# Swapping residues in a minibinder against an AbiEii/AbiGii family toxin

The starting design was a 93-residue helical minibinder, modelled with helices 1 and 3 against its target, a nucleotidyl transferase of the AbiEii/AbiGii toxin family from Hyphomicrobiales.

Target sequence, possibly one domain of the protein: MIAEKFQAMVALGRVNTRMKDFYDIWILSRTFAFDDNRLARAIFATFERRQTAFPEDPPDAVTRAFAADEQKQHQWRAFIEDVAHDPGDLAKVVADIAEFLMPHAIRARSMGR

Starting binder: SLEAKIEEFRRRMRNFLRQIDNALEEVEEYDDEELEELAAELQENKDAIQEKVATAGEITDEEEFNKFEDEVGKIVEPAEDKIDEIEELIEAQ

Structure prediction before any mutation:
């Protein structure tokens, strides 16, 4: 679930257009508490299964540059018109997602060292 | 540079196409009609992606590349959905 969405963000970079994944990660992070080790293990297993290299830098999808891209902003605004919980603009969502995901991604990366 | 961006894009697409191939290959290990239908649809997705990506060499500037990348993303999205669904069904076996 979250691990697969994150893997796609890393693997596809700017090609990724699944704005639902950004929303789903954001809403899940607000709704549930996550066990740090369990999520990190899921991320590690998914990246290994899908043969995805762990990024040394923050992935494109969790950067300010990605959130500032006009096409991504247009895609986001179109997607969120009818969602149940308004998450705000893409910059806020990407910042919230980065704060949530990056500790787990760093833990997962260390499992493969 | 634009050349570096196109090469990175091509690498990502090669990796994604390989991910599609892996999923198609895994489906063959099961006698499941739903998996076989998803695989047929995913093969169509793969063909469309390959055809679109083959035109990447015609791109001459960054604005054109960004637009091209967005167009590819629309074709890639249903393939991502199919891979996720296939993996979920296989896990449920």
């Amino acid at each position: 679930m979250i691990a697969e969405k994150f893997q796609a963000m890393v693997a596809l970079g700017r090609v990724n257009t699944r704005m639902k994944d950004f929303y789903d990660i954001w809403i899940l992070s607000r709704t549930f508490a996550f066990d740090d080790n369990r999520l990190a293990r899921a991320i590690f297993a998914t990246f290994e299964r899908r043969q995805t290299a762990f990024p040394e830098d923050p992935p494109d999808a969790v950067t300010r540059a990605f959130a500032a891209d006009e096409q991504k902003q247009h895609q986001w605004r179109a997607f969120i018109e009818d969602v149940a919980h308004d998450p705000g603009d893409l910059a806020k969502v990407v910042a919230d997602i980065a704060e949530f995901l990056m500790p787990h991604a760093i833990r997962a990366r260390s499992m493969g060292r | 540079s634009l050349e570096a961006k196109i090469e990175e894009f091509r690498r990502r697409m090669r990796n994604f196409l390989r991910q599609i191939d892996n999923a198609l290959e895994e489906v063959e290990e099961y006698d499941d009609e739903e998996l076989e239908e998803l695989a047929a649809e995913l093969q169509e997705n793969k063909d469309a992606i390959q055809e679109k990506v083959a035109t990447a060499g015609e791109i001459t500037d960054e604005e054109e590349f960004n637009k091209f990348e967005d167009e590819v993303g629309k074709i890639v999205e249903p393939a991502e959905d199919k891979i996720d669904e296939i993996e979920e069904l296989i896990e449920a076996q």

The binder's F9, M13, F16 and V76 gathered around the target's L12 and V15. Acidic residues along helix 3 faced the target's R14, R18, R49 and R50.

All structures and binding outcomes here were computed, not measured. Each trial made one swap in the best design so far, called the reference.

## Trial 1: Q to H at position 19

The binder's Q19, in helix 1, lay against the target's R50. Once histidine was introduced, the predicted interaction weakened.

H19 still touched R50, but the binder's E69 lost its packing against the target's V15. The ring may have fitted less easily than flexible glutamine, though the contacts gave no clear cause.

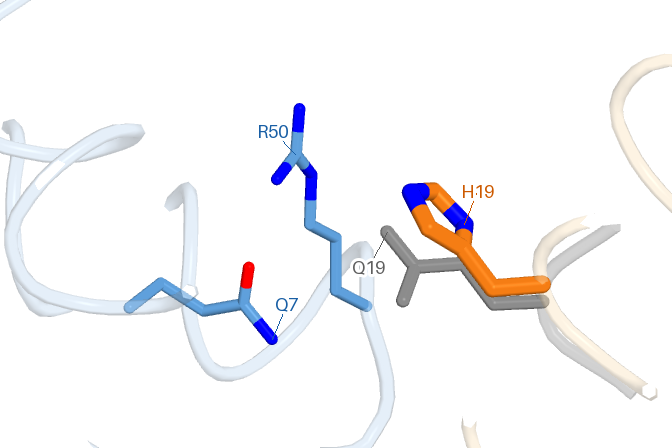
Q to H at position 19 near the target's Q7 and R50, with the old side chain in gray, the new one in orange and target residues in blue. Throughout, dashed lines are the polar contacts of just the one model drawn; a bond that most other predictions lack is treated as absent in the text.

## Trial 2: N to H at position 22

The binder's N22, in helix 1, only grazed the target's Q51. Once the swap was made, the binder was expected to grip about as tightly as the reference.

H22 brushed the target's R49 and Q51, probably too lightly to matter. Elsewhere, the binder's R12 gained hydrogen bonds to the target's backbone and its Q19 gained one to the target's Q7, without apparent benefit.

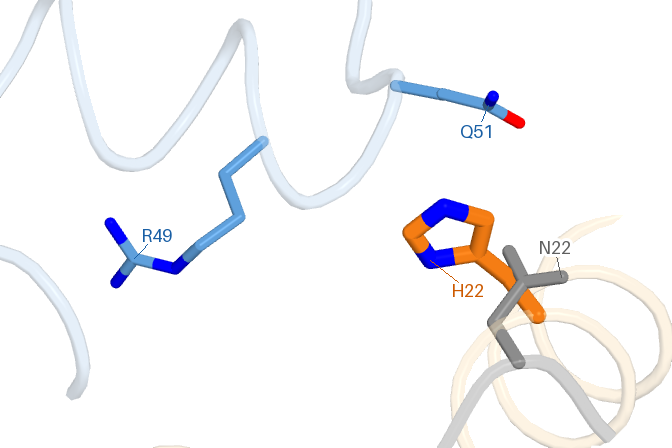
N to H at position 22, with the target's R49 and Q51.

## Trial 3: E to T at position 87

The binder's E87, late in helix 3, formed salt bridges with the target's R49 and R50. With threonine introduced, the predicted affinity fell.

Short, neutral T87 hardly reached either arginine, and the binder's E91 ended up near the target's like-charged E4. Losing both bridges was the likely cost.

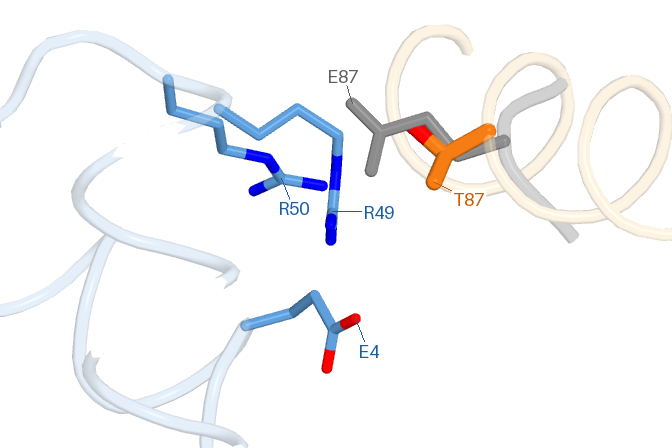
E to T at position 87, with the target's E4, R49 and R50.

## Trial 4: R to Q at position 12

The binder's R12, in helix 1, rested on the target's L12 and formed a salt bridge with its D60. As for this swap, the model had it binding more loosely.

Q12 only skimmed the target's A11, L12, G13 and V15. The binder's N66 and E69 also lost contacts with the target's R14 and V15, while its D70 gained a hydrogen bond to the target's Q75. The missing bridge and looser hold on this loop may both have contributed.

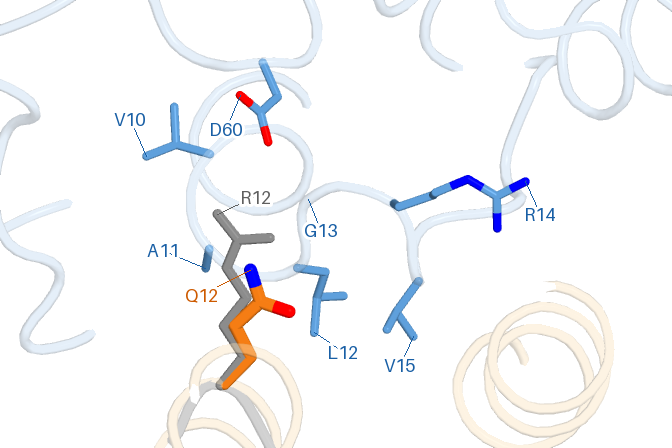
R to Q at position 12, with the target's V10 through V15 and D60.

## Trial 5: R to Y at position 18

The binder's own R18, in helix 1, hydrogen-bonded to the target's Q51. For the tyrosine variant, the computed binding strength stayed about the same.

Y18 made only glancing contact with Q51, suggesting that the hydrogen bond had been worth little.

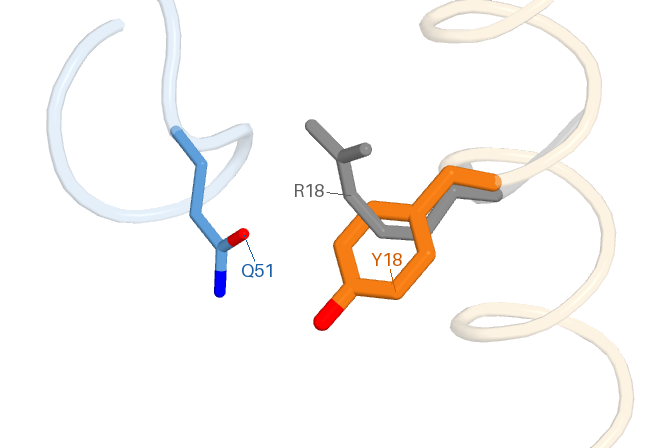
R to Y at binder position 18, with the target's Q51.

## Trial 6: D to V at position 84

The binder's D84, in helix 3, formed salt bridges with the target's R18 and R50. With valine in place, the binder was predicted to fall far short of the reference.

V84 made no lasting contact, and the binder's E80 also let go of the target's R18. The binder's R12 gained backbone hydrogen bonds that did not compensate. Stripping acidic partners from two arginines probably explained the drop.

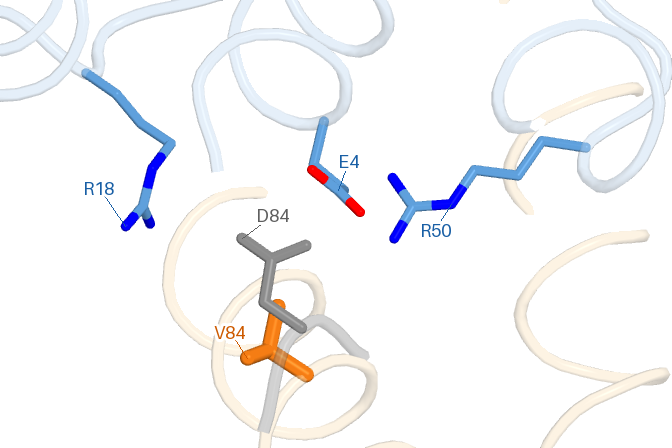
D to V at position 84, with the target's E4, R18 and R50.

## Trial 7: G to E at position 73

The binder's G73, in helix 3, made a backbone hydrogen bond with the target's T17. Once glutamate was introduced, the modelled interaction weakened sharply.

E73 looked well connected: it packed against the target's V15 and T17, hydrogen-bonded to T17 and Q75, and paired with K72. However, the binder's E77 lost its bond to T17. Glycine probably allowed a close approach that a long, charged side chain disturbed.

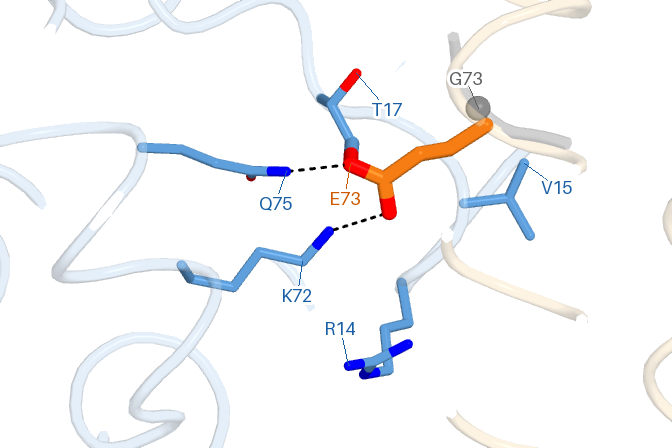
G to E at position 73, with the target's R14, V15, T17, K72 and Q75.

## Trial 8: E to D at position 77

The binder's E77, in helix 3, hydrogen-bonded to the target's T17 and leaned on its R18. Once the swap was made, the binder was expected to grip more loosely than the reference.

D77 kept only the R18 packing. The binder's E69 and D70 lost packing against the target's V15 and Q71, although its R12 gained backbone hydrogen bonds. Holding the charge closer to the helix may have unsettled its fit.

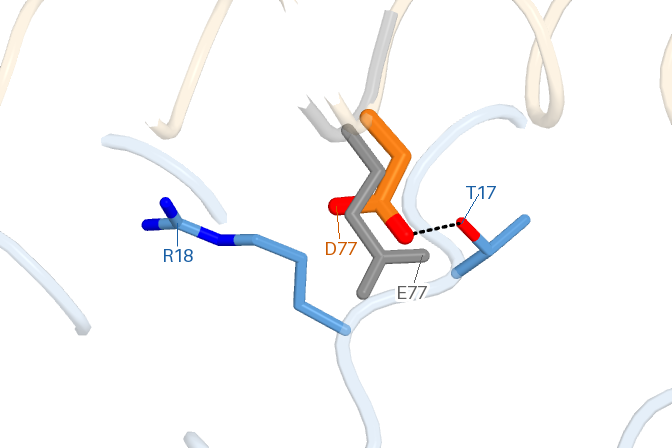
E to D at position 77, with the target's T17 and R18.

## Trial 9: E to V at position 80

The binder's E80, in helix 3, packed against the target's L12 and R18 and formed a salt bridge with the latter. With valine introduced, the predicted affinity rose, and this design became the reference.

V80 kept the packing against R18. The binder's R12 gained hydrogen bonds to the backbone of the target's V10 and A11, and its Q19 gained one to the target's Q7. Meanwhile, the binder's D84 lost its bridge to the target's R18, and its V76 left the target's V15.

The new hydrogen bonds had also appeared in trial 2 without helping. More likely, a compact nonpolar group suited the arginine's hydrocarbon stem and was cheaper to shield from water than a charge.

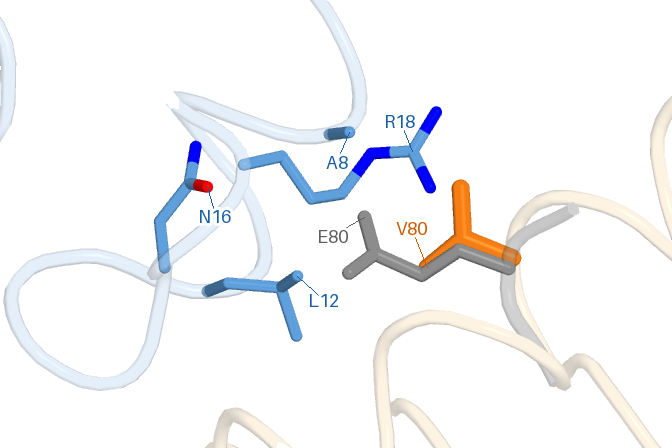
E to V at position 80, with the target's A8, L12, N16 and R18.

## Trial 10: R to Q at position 12

In the V80 reference, the binder's R12 contacted the target's L12, D60 and the backbone of V10 and A11. As for glutamine in this setting, the prediction was looser binding.

Q12 kept only faint contacts, and the binder's K74 came off the target's T17. Glutamine presumably lacked the reach and charge to replace arginine's bonds.

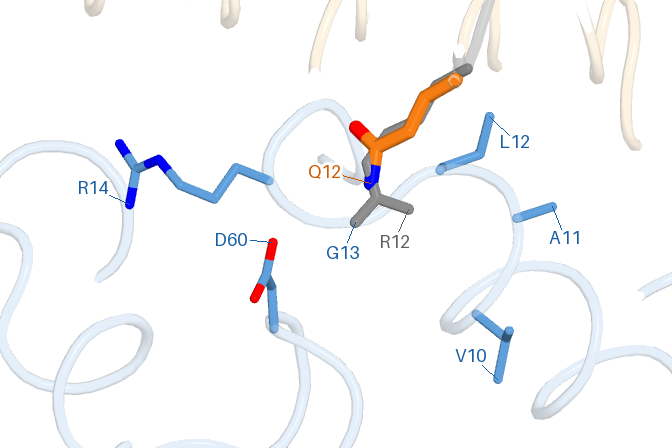
R to Q at position 12, with the target's V10 through R14 and D60.

## Trial 11: E to Y at position 26

The binder's E26, in helix 1, had no consistent contact with the target. For the tyrosine variant, the predicted binding strength was essentially unchanged.

Y26 found no stable partner either, so the position probably lay outside the interface.

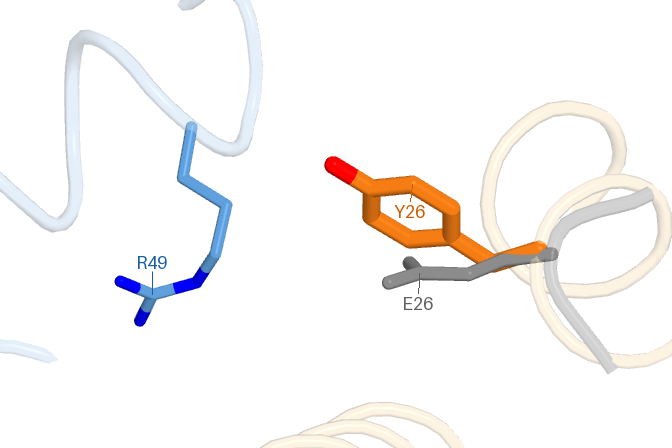
E to Y at position 26, with the target's R49.

## Trial 12: E to K at position 77

The binder's E77 now packed against the target's T17 and R18, with a hydrogen bond to T17 and a backbone one to R18. With lysine in place, the modelled binder badly underperformed the reference.

K77 kept only the R18 packing, and contacts elsewhere were reshuffled, with the binder's E69 again leaving the target's V15. A positive charge beside the target's arginine was the likely problem.

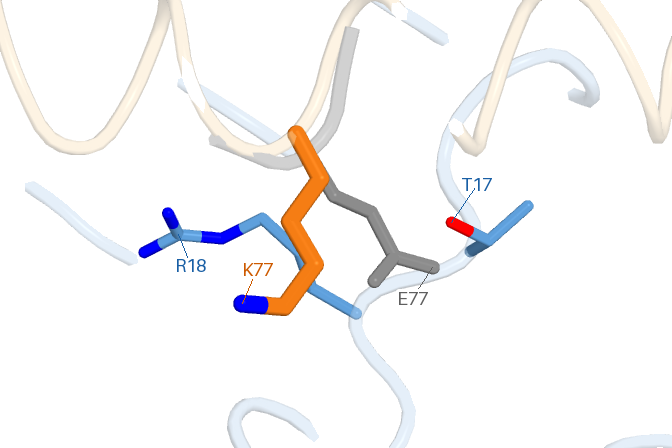
E to K at position 77, with the target's T17 and R18.

## Trial 13: N to S at position 22

The binder's N22 still just brushed the target's Q51. Once serine was introduced, the predicted interaction remained much the same.

S22 had no regular contact. Together with the histidine result, this suggested that the position contributed little.

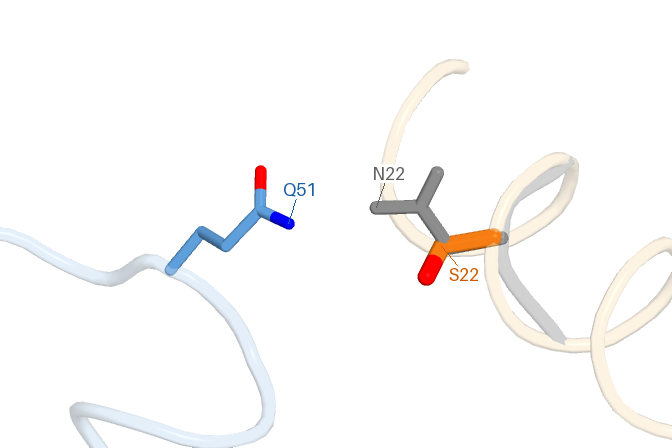
N to S at position 22, with the target's Q51.

## Trial 14: D to L at position 70

In this reference, the binder's D70, in helix 3, hydrogen-bonded to the target's Q75. Once the swap was made, the binder was expected to hold on about as tightly as before.

L70 packed against Q75 instead, and the binder's K74 left the target's T17. Nonpolar contact may have been a roughly even trade for the hydrogen bond.

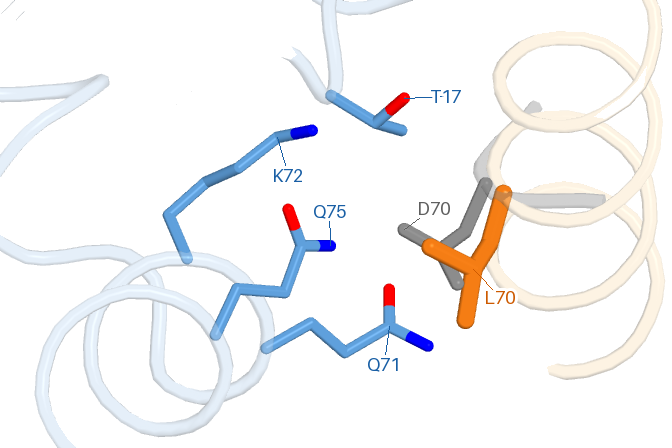
D to L at position 70, with the target's T17, Q71, K72 and Q75.

## Trial 15: F to Y at position 9

The binder's F9, in helix 1, sat against the target's V15. With tyrosine introduced, the predicted affinity fell steeply.

The variant could not be placed reliably on the target, so its contacts were unknown. The added hydroxyl may have crowded a snug, nonpolar spot.

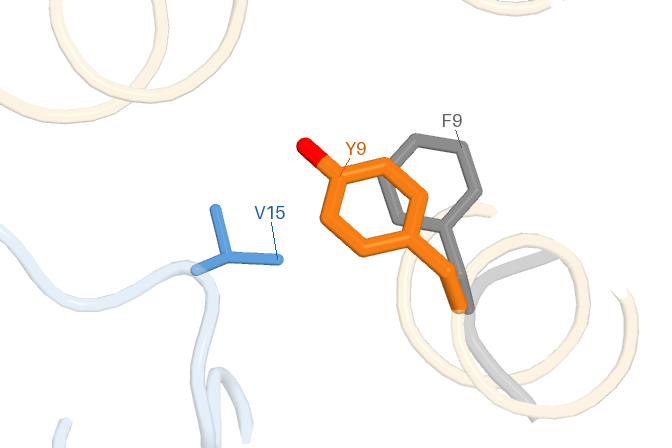
F to Y at position 9, with the target's V15.

## Trial 16: E to S at position 77

The binder's E77 still packed against and hydrogen-bonded to the target's T17 and R18. As for serine here, the model had it binding more tightly, so it joined V80 in the new reference.

S77 kept the packing and backbone bond with R18 and added another hydrogen bond to it. The T17 bond disappeared, as it had with aspartate and lysine, so that loss alone could not explain their results. A small, neutral hydroxyl probably fitted beside the arginine better than any of the charged side chains.

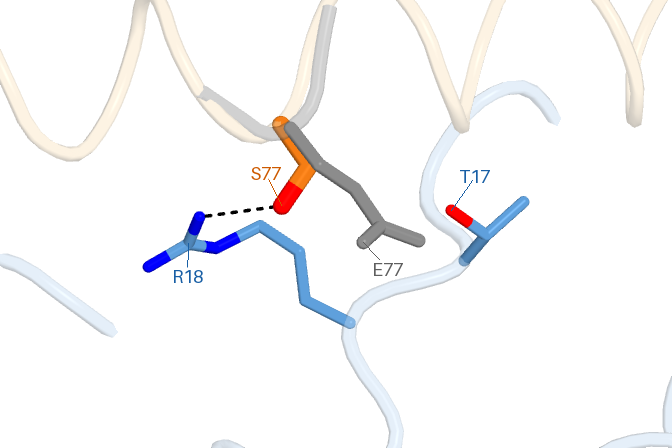
E to S at position 77, with the target's T17 and R18.

## Trial 17: E to W at position 69

The binder's E69, in helix 3, packed against the target's R14 and V15 and formed a salt bridge with R14. For the tryptophan variant, the computed binding strength declined.

W69 kept both packing contacts, but its larger surface apparently could not replace the charge pairing.

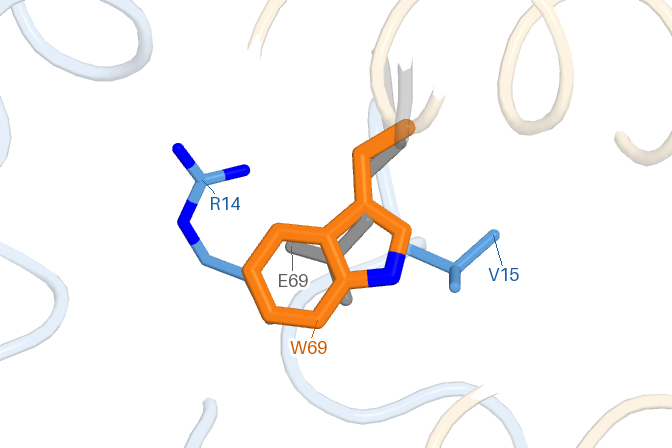
E to W at position 69, with the target's R14 and V15.

## Trial 18: R to Q at position 12

With V80 and S77 present, the binder's R12 touched the target's L12 and G13, bridged to D60 and bonded to the backbone of V10 and A11. With glutamine in place, the binder was predicted to roughly match the reference, which was retained.

Q12 again made only light contacts, and the binder's E69 lost its bridge to the target's R14. The contacts did not explain why the swap was tolerated this time. Arginine's value may have depended on the rest of the interface.

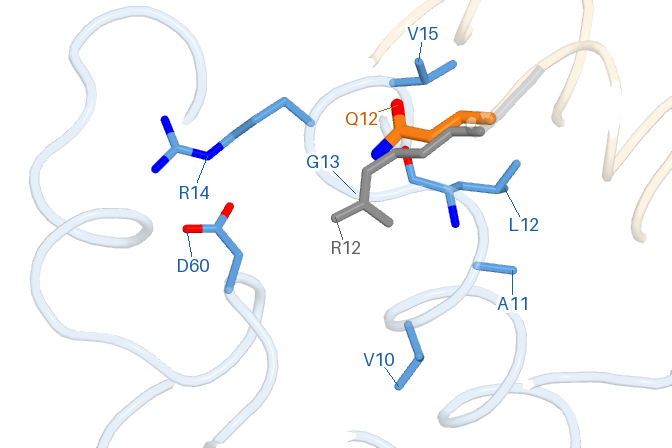
R to Q at position 12, with the target's V10 through V15 and D60.

## The final design and what the target favors

The best design came from trial 16 and carried two swaps, E to V at position 80 and E to S at position 77. It was predicted to bind far better than the start, with a confidently modelled interface.

Final binder: SLEAKIEEFRRRMRNFLRQIDNALEEVEEYDDEELEELAAELQENKDAIQEKVATAGEITDEEEFNKFEDEVGKIVSPAVDKIDEIEELIEAQ

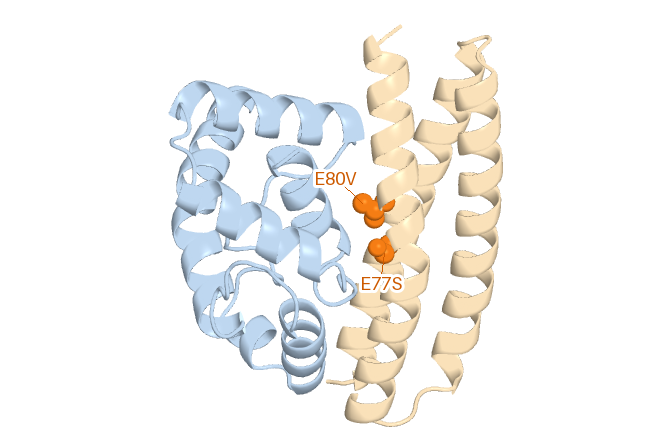
The whole final complex, with the target in pale blue, the binder in pale orange and the side chains that differ from the start as orange spheres.

The predictions favored a nonpolar patch over the target's L12 and V15, with phenylalanine at binder position 9. The binder's M13, F16 and V76 completed that patch but were never varied.

They also favored acids at binder positions 69, 84 and 87, facing the target's R14, R49 and R50. Beside the target's R18, however, small neutral residues did better at two positions: serine at 77 and valine at 80, with the binder's D81 still supplying a salt bridge.

Glycine was preferred at binder position 73 and glutamine at 19, each against a single alternative. Arginine was the safer choice at 12, although its advantage vanished in the final design. Positions 18, 22, 26 and 70 tolerated the swaps tried.

The changes to avoid, by these predictions, were a hydroxyl on the ring at 9, a long charged side chain at 73, lysine or aspartate at 77, and loss of the acid at 69, 87 or especially 84.